Interviewer: The target is a bacterial protein phosphatase: MELKQLRQCLHRLNRRLHQELTVTPQRRDTTMGSTVMALLMQDNRLACVWAGDSRCYLWRDNRLYQLSRDHSLLEHLVAQQHMSLEQACQHPSAQALTQAIGAKAQLELDVLELSPRPGDVFLLCSDGLYQELSNEAVGQALSLATPQAAVKQLVESALRGPAHDNLTAVVVRL

The starting minibinder is: MSIKPKFKPESNSPLIVIISDPEVEAKNTKLKPSEIDKIIYEELKEAFKDSDKKIVMVLTKDE

The predicted pose of the binder on its target:
Amino acid sequence: MELKQLRQCLHRLNRRLHQELTVTPQRRDTTMGSTVMALLMQDNRLACVWAGDSRCYLWRDNRLYQLSRDHSLLEHLVAQQHMSLEQACQHPSAQALTQAIGAKAQLELDVLELSPRPGDVFLLCSDGLYQELSNEAVGQALSLATPQAAVKQLVESALRGPAHDNLTAVVVRL
Amino acid sequence: MSIKPKFKPESNSPLIVIISDPEVEAKNTKLKPSEIDKIIYEELKEAFKDSDKKIVMVLTKDE
Repeated sequence: MELKQLRQCLHRLNRRLHQELTVTPQRRDTTMGSTVMALLMQDNRLACVWAGDSRCYLWRDNRLYQLSRDHSLLEHLVAQQHMSLEQACQHPSAQALTQAIGAKAQLELDVLELSPRPGDVFLLCSDGLYQELSNEAVGQALSLATPQAAVKQLVESALRGPAHDNLTAVVVRL
Repeated sequence: MSIKPKFKPESNSPLIVIISDPEVEAKNTKLKPSEIDKIIYEELKEAFKDSDKKIVMVLTKDE
């Protein structure tokens, strides 16, 4: 599996973008970068690699699993400081990323490896998609017969929400 | 908006699917979101140029 090659590439990207974003030191707390969510599959092995708050979901056996963990202040407050989700959502910087490509000199990638099964459905999506949908809505869409139908329903459901941010959704069915 | 269809893996063609979502603050930035996506695309394309693997990249900012 080319997981090592991908990780090395992402670290090179981080160094390049970090250098280019800080060439003119205007403000140290003004940081730019990009989330990344990657899914690698080879020889019945799968790896999910990410930095940021784009997500990867798995639909298997009529259950939805979020494979990734958001690199956000919200997630940190809930998981590490034991804050309730309701309280963490009230934090003014809850959506701030704790990892992104190019944002800091040191990039920390998360990796999850698993063995895929026939019939597994994966969804890679940006926050413009999942912020508009419940887990139930995501699961129901991923249960549809084709990835094309799943993507269409996910996008249509998200666009019915109040915000129409840019949407990214890729559905992969095994 | 970028929407990519399904891909069914083949026995000798690994799948790499990547999405990115540039976080861009207003003014005083050197790079636009589309330029960030382009840099990501080019680095990944170069890193895997000699690969016989299937690579699917989805950019959140089209021009």

All structures and binding outcomes here are computed estimates, not measurements.

What does Pro22Tyr do to the binder in the first round?

Designer: The predicted effect is neutral, so the starting design remains the parent sequence. Binder Pro22, in the second strand, only grazes target Gly33 and Ser34, and tyrosine finds no lasting partner. The binder shifts, losing contacts with target Ser34, Ala38 and Gln42 at no apparent cost.

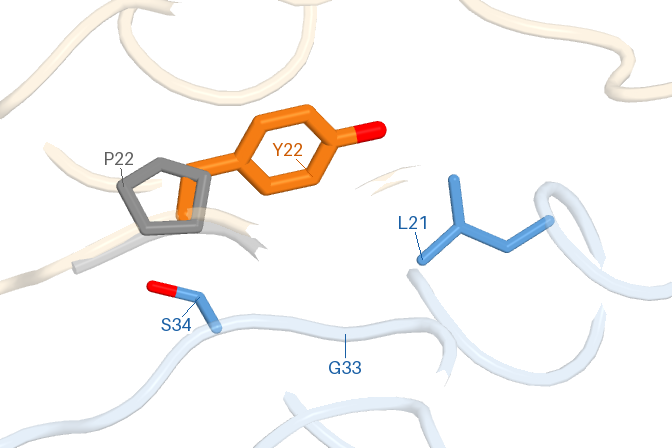
Pro22Tyr is shown with target Leu21, Gly33 and Ser34, with the old side chain gray, the new one orange and target residues blue. Here and below, any dashes link polar atoms that lie close in one sampled model; some don't hold up in repeat predictions, and the text doesn't count them.

Interviewer: What about Phe48Ile with Val58Asn?

Designer: That pair has a negative predicted effect. Binder Phe48, on the helix, rests against target Glu2, Gln5 and Leu6, while binder Val58, in the third strand, meets target Thr168 and Val170. The variant cannot be placed reliably. Lost nonpolar packing at either site could be responsible.

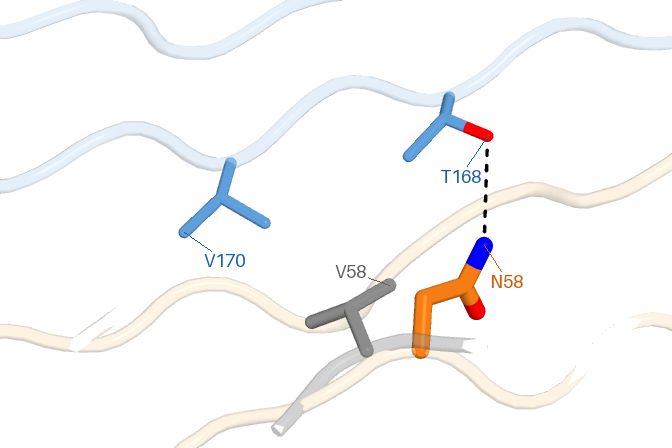
Val58Asn is shown beside target Thr168 and Val170.

Interviewer: And Phe48Arg alone?

Designer: The predicted effect is strongly negative, and no dependable binding arrangement emerges. A flexible, charged side chain replaces the ring lying against target Glu2, Gln5 and Leu6. I infer that this patch needs hydrophobic coverage more than a charge partner for its glutamate.

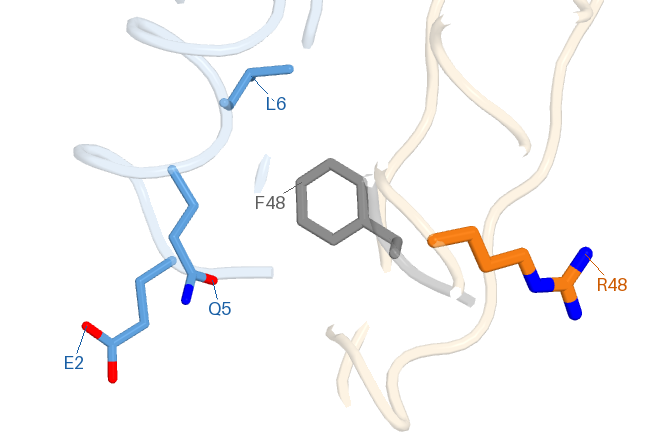
Phe48Arg is shown with target Glu2, Gln5 and Leu6.

Interviewer: What happens with Ser20Leu and Ile39Asp?

Designer: The predicted effect is negative. Binder Ser20, in the second strand, lightly touches target Ser34, Thr35 and Val36, whereas leucine holds no consistent contact. On the binder helix, Ile39 lies against target Arg16 and Leu17, but aspartate merely brushes Arg16, and the binder sits differently. A charge may be a poor substitute for that packing, although either mutation could be the cause.

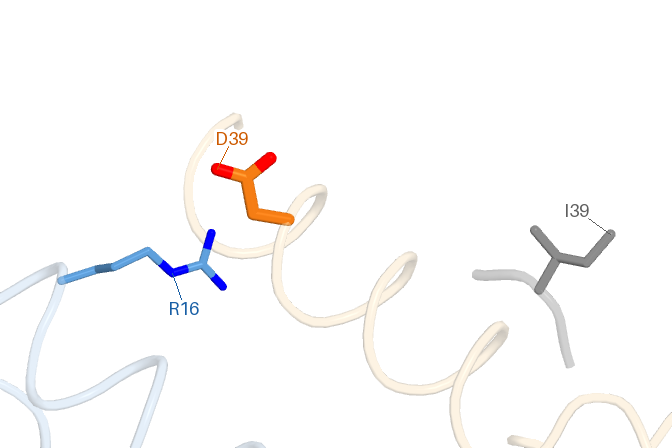
Ile39Asp is shown with target Arg16, with the old binder laid onto the new arrangement.

Interviewer: How do Glu43Asp and Ala47Leu fare together?

Designer: Their predicted effect is negative, with the binder's placement uncertain. On the binder helix, Glu43 touches target Leu13 and forms a salt bridge with target Arg16. Binder Ala47 sits against target Cys9 and hydrogen-bonds through its backbone to target Gln5. Aspartate may be too short to reach, or leucine too bulky to fit between the helices.

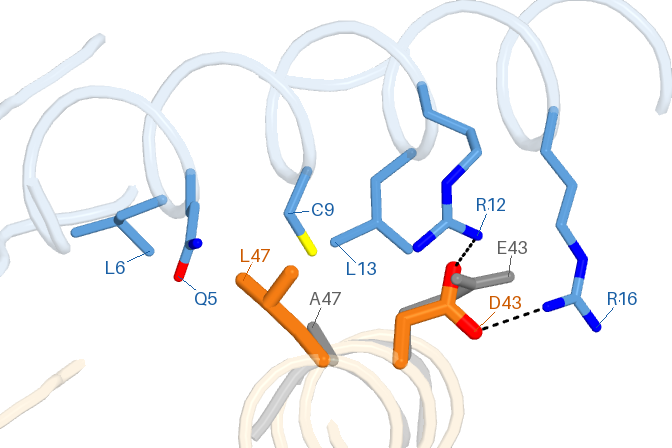
Glu43Asp and Ala47Leu are shown with target Gln5, Cys9, Leu13 and Arg16.

Interviewer: What comes of Leu15Val with Asn28Leu?

Designer: This round is negative in the predictions. Binder Leu15, in the second strand, pairs its backbone with target Met41 and touches target Val172. Valine instead pairs with target Thr35 and Met37 and touches Val36. Binder loop position 28 moves from target Gln26 to Val170. The binder has settled elsewhere along the target strand, apparently less favorably, and neither mutation can be singled out.

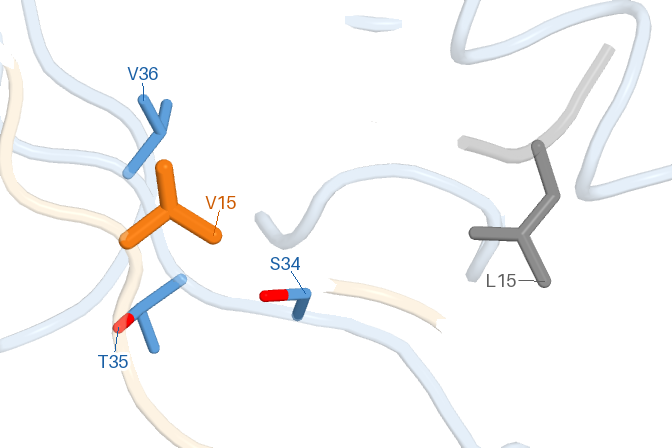
Leu15Val is shown with target Ser34, Thr35 and Val36, with the old binder superimposed on the new arrangement.

Interviewer: And Asp21His with Leu44Trp?

Designer: Together they have a negative predicted effect, and the complex is poorly defined. Binder Asp21, in the second strand, makes backbone hydrogen bonds with target Ser34 and Thr35 and touches Ser126, close to the like charge of target Asp127. Binder Leu44, on the helix, meets target Cys9. Any relief of repulsion may be outweighed by a disturbed strand or by tryptophan crowding the helices.

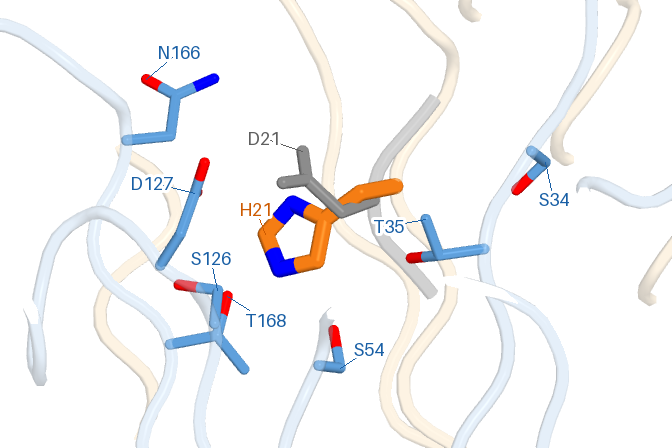
Asp21His is shown with target Ser34, Thr35, Ser126 and Asp127.

Interviewer: How about Phe48Ile paired with Lys61Arg?

Designer: The predicted effect is negative, again without a reliable placement. Binder Lys61, in a loop, scarcely reaches target Asn166, whereas Phe48 covers target Glu2, Gln5 and Leu6. Both variants carrying Phe48Ile do worse, which suggests that a smaller, branched hydrophobe cannot replace the ring, though neither tests it alone.

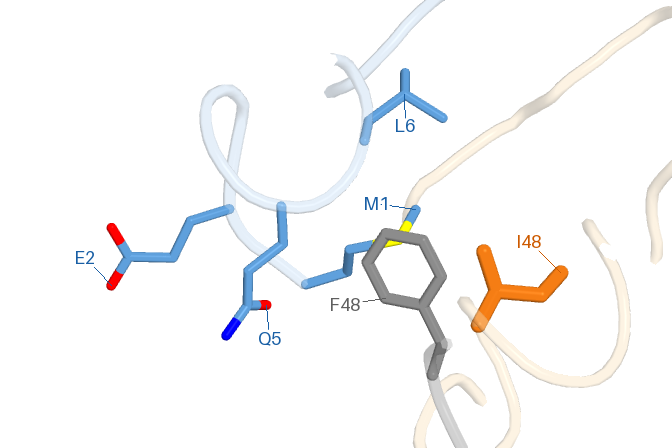
Phe48Ile is shown with target Met1, Glu2, Gln5 and Leu6.

Interviewer: What do Phe48Gln and Ser51Tyr do?

Designer: They have a large negative predicted effect, and the new contacts cannot be trusted. In the parent sequence, loop residue Ser51 hydrogen-bonds to target Glu2, which the Phe48 ring also touches. Polar glutamine probably covers that patch poorly, as arginine seems to, but the bulky tyrosine may contribute.

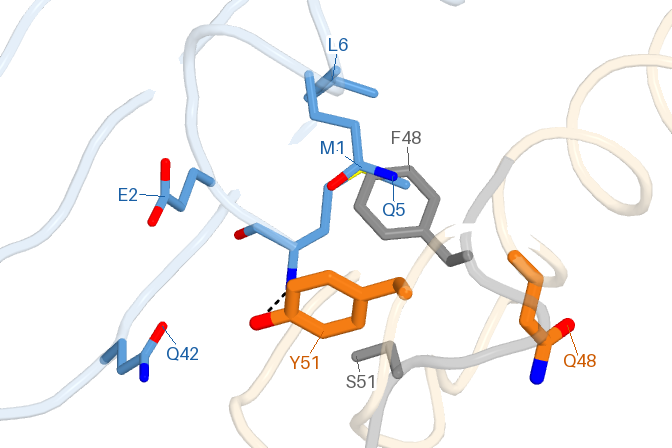
Ser51Tyr and Phe48Gln are shown with target Glu2, Gln5, Leu6 and Gln42.

Interviewer: What about Phe7Trp?

Designer: The prediction is essentially unchanged, so the parent sequence stays. Binder Phe7, in the first strand, only skims target Val171. Tryptophan skims both Val171 and Pro147 of the target, so the larger ring seems to add no useful packing.

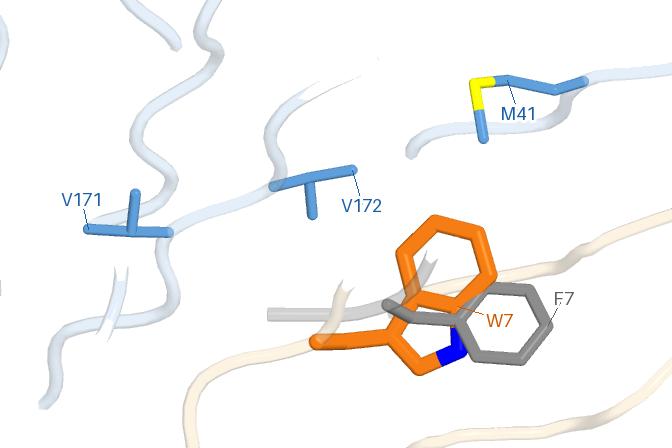
Phe7Trp is shown with target Met41, Val171 and Val172.

Interviewer: And Phe7Val with Lys8Val?

Designer: The predicted effect is positive, and both mutations enter the parent sequence. Where the ring made little contact, binder Val7 nestles against target Pro147, Gln148 and Val151. Binder Lys8, just past the first strand, has no stable partner, but Val8 forms a backbone hydrogen bond with target Val171 and touches Val172. Nearby, binder Met1 and Ser2 gain contacts with target Asp165 and Asn166, and binder Lys4 pairs with target Leu167, while binder Val17 loses target Val170. Valine favors an extended backbone, so the pair may help this segment lie along the target strand. The credit belongs to them jointly.

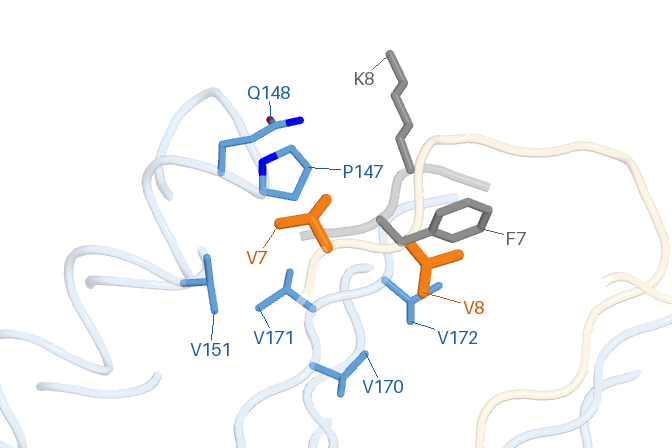
Phe7Val and Lys8Val are shown with target Pro147, Gln148, Val151, Val171 and Val172, with the old binder laid onto the new arrangement.

Interviewer: From there, what do Val8Leu and Ile39Trp do?

Designer: Their predicted effect is negative. Binder Leu8 keeps the valine's contacts and adds target Val170. Binder Trp39 keeps target Arg16 and Leu17 and adds Glu20. Elsewhere, binder Ile36 gains target Leu17, and binder Glu10 loses target Arg173. These contacts do not clearly explain the decline.

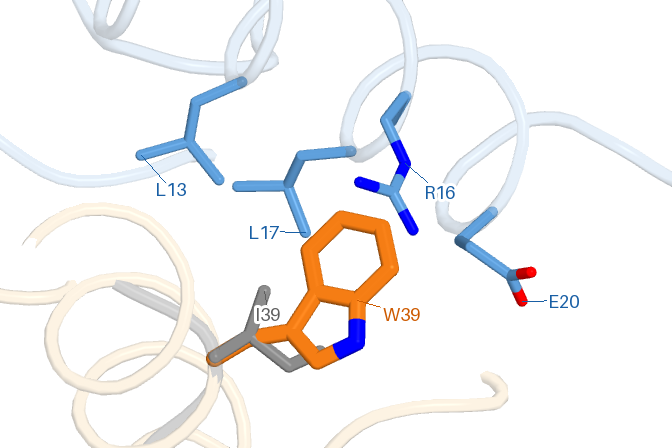
Ile39Trp is shown with target Leu13, Arg16, Leu17 and Glu20.

Interviewer: How does Lys53Ile fare?

Designer: It has a strongly positive predicted effect and joins the parent sequence. Binder Lys53, in the loop after the helix, lies against target Glu2 and Gln42, with a salt bridge to the first and a hydrogen bond to the second. Isoleucine gives up both polar bonds but still touches both residues. Binder Leu31 also gains target Glu20, while binder Asp52 approaches the like charge of target Glu2 and binder Glu10 loses target Arg173. Exposed salt bridges often contribute little, and my inference is that a compact hydrophobe fills this spot better than flexible lysine.

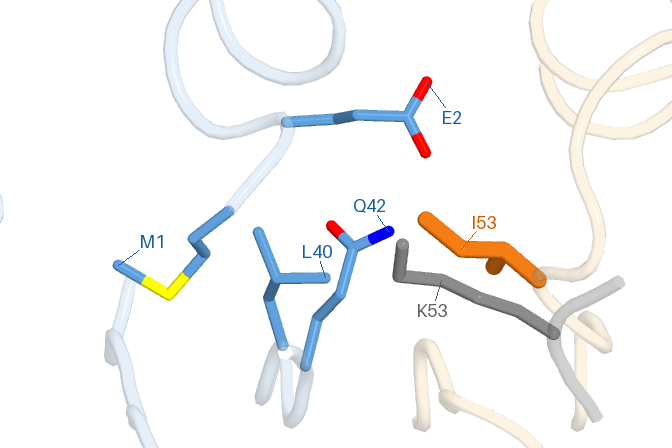
Lys53Ile is shown with target Met1, Glu2, Leu40 and Gln42.

Interviewer: What does Glu23Met change?

Designer: Its predicted effect is neutral, and it is not kept. This binder loop position retains its backbone hydrogen bond with target Gly33, and methionine adds a contact with target Leu97. The backbone may matter more here than the side chain.

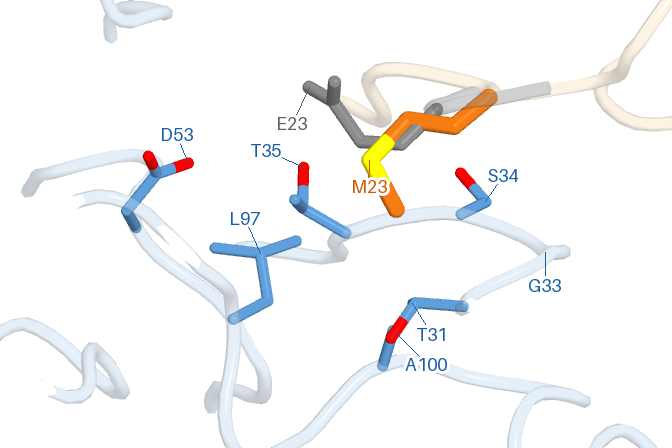
Glu23Met is shown with target Gly33, Asp53 and Leu97.

Interviewer: And Lys4Leu with Leu15Met?

Designer: The predictions show no real difference, so the parent sequence stands. Binder position 4 still pairs with target Leu167 and Ala169 and touches Thr168, and binder position 15 still pairs with and rests on target Met41. Binder Ile16 and Val58 gain target Leu6 and Thr168, while binder Leu31 loses target Glu20. The strand pairing survives, which probably explains the tolerance.

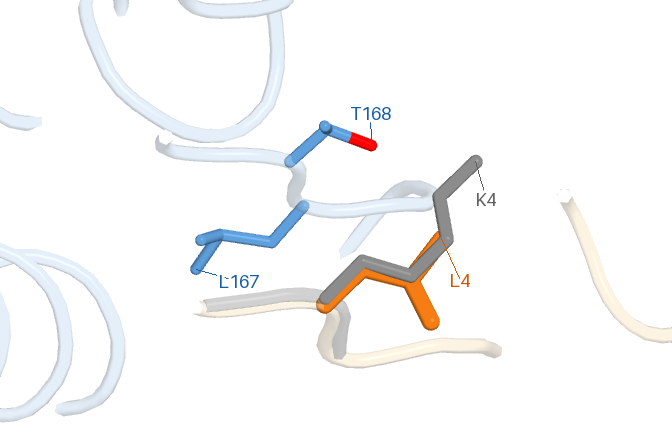
Lys4Leu is shown with target Leu167 and Thr168.

Interviewer: What about Lys6Leu with Ile39Tyr?

Designer: Neutral is the prediction here too, and neither is carried forward. In the binder's first strand, Leu6 keeps lysine's backbone bonds to target Ala169 and Val171 and its contact with Val170. Binder Tyr39 retains target Arg16 and Leu17 and also reaches Leu13. A ring can apparently fit there, without evident benefit in this pair.

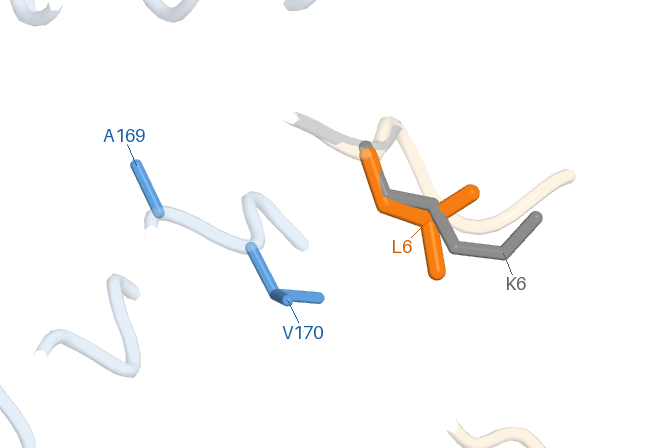
Lys6Leu is shown with target Ala169 and Val170.

Interviewer: How do Ser20Lys and Ile36Leu turn out?

Designer: The predicted effect is negative. Binder Lys20 grazes target Ser34 and Thr35 but loses serine's light touch on Val36. On the binder helix, Ile36 only brushes target Leu17, Leu21 and Ser34, whereas leucine settles against Leu17. Binder Val58 gains target Thr168, but binder Leu31 loses target Glu20, and binder Asp52 and Ile53 both part from target Glu2. The lost packing may matter, though I cannot assign it to either mutation.

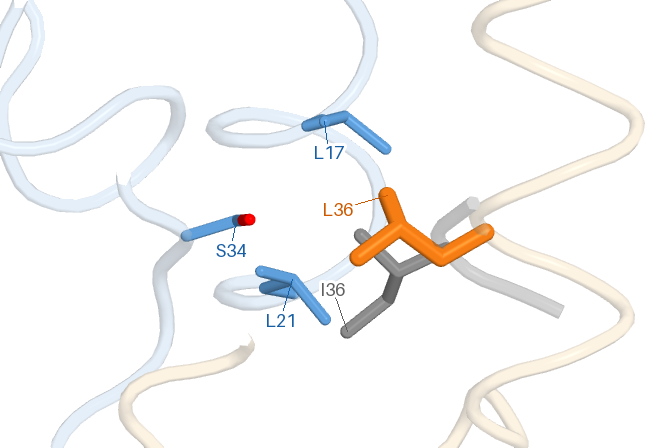
Ile36Leu is shown with target Leu17, Leu21 and Ser34.

Interviewer: Which design comes out best overall?

Designer: The one carrying Phe7Val, Lys8Val and Lys53Ile, which is predicted to be far better than the start: MSIKPKVVPESNSPLIVIISDPEVEAKNTKLKPSEIDKIIYEELKEAFKDSDIKIVMVLTKDE

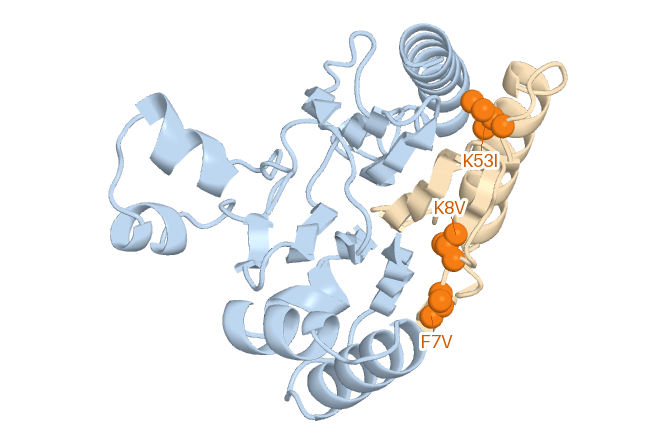
The whole final complex is shown with the target pale blue, the binder pale orange and the side chains that differ from the start as orange spheres.

Interviewer: What does this target want from a binder?

Designer: The predictions favor backbone pairing along two target strands. Binder positions 2, 4, 6 and 8 follow target Leu167 to Val171, while binder positions 15, 17, 19 and 21 follow target Met41 back to Thr35, with binder Val17 and Ile19 supplying hydrophobic packing. Valines at binder positions 7 and 8 are favored as a pair, whereas positions 4, 6 and 23 accept either the charged or the nonpolar side chains tried.

Against the target helix, the favored binder keeps phenylalanine at 48 and has compact, nonpolar isoleucine at 53. It also retains hydrophobes at 39, 40 and 44, small alanine at 47, and Glu43 reaching target Arg12 and Arg16.

The predictions most clearly disfavor a charged or polar residue at binder position 48. Paired mutations give more tentative warnings against added bulk at 20, 44 or 47, aspartate at 39 and a shorter acid at 43. Extra contacts alone do not reliably improve predicted binding.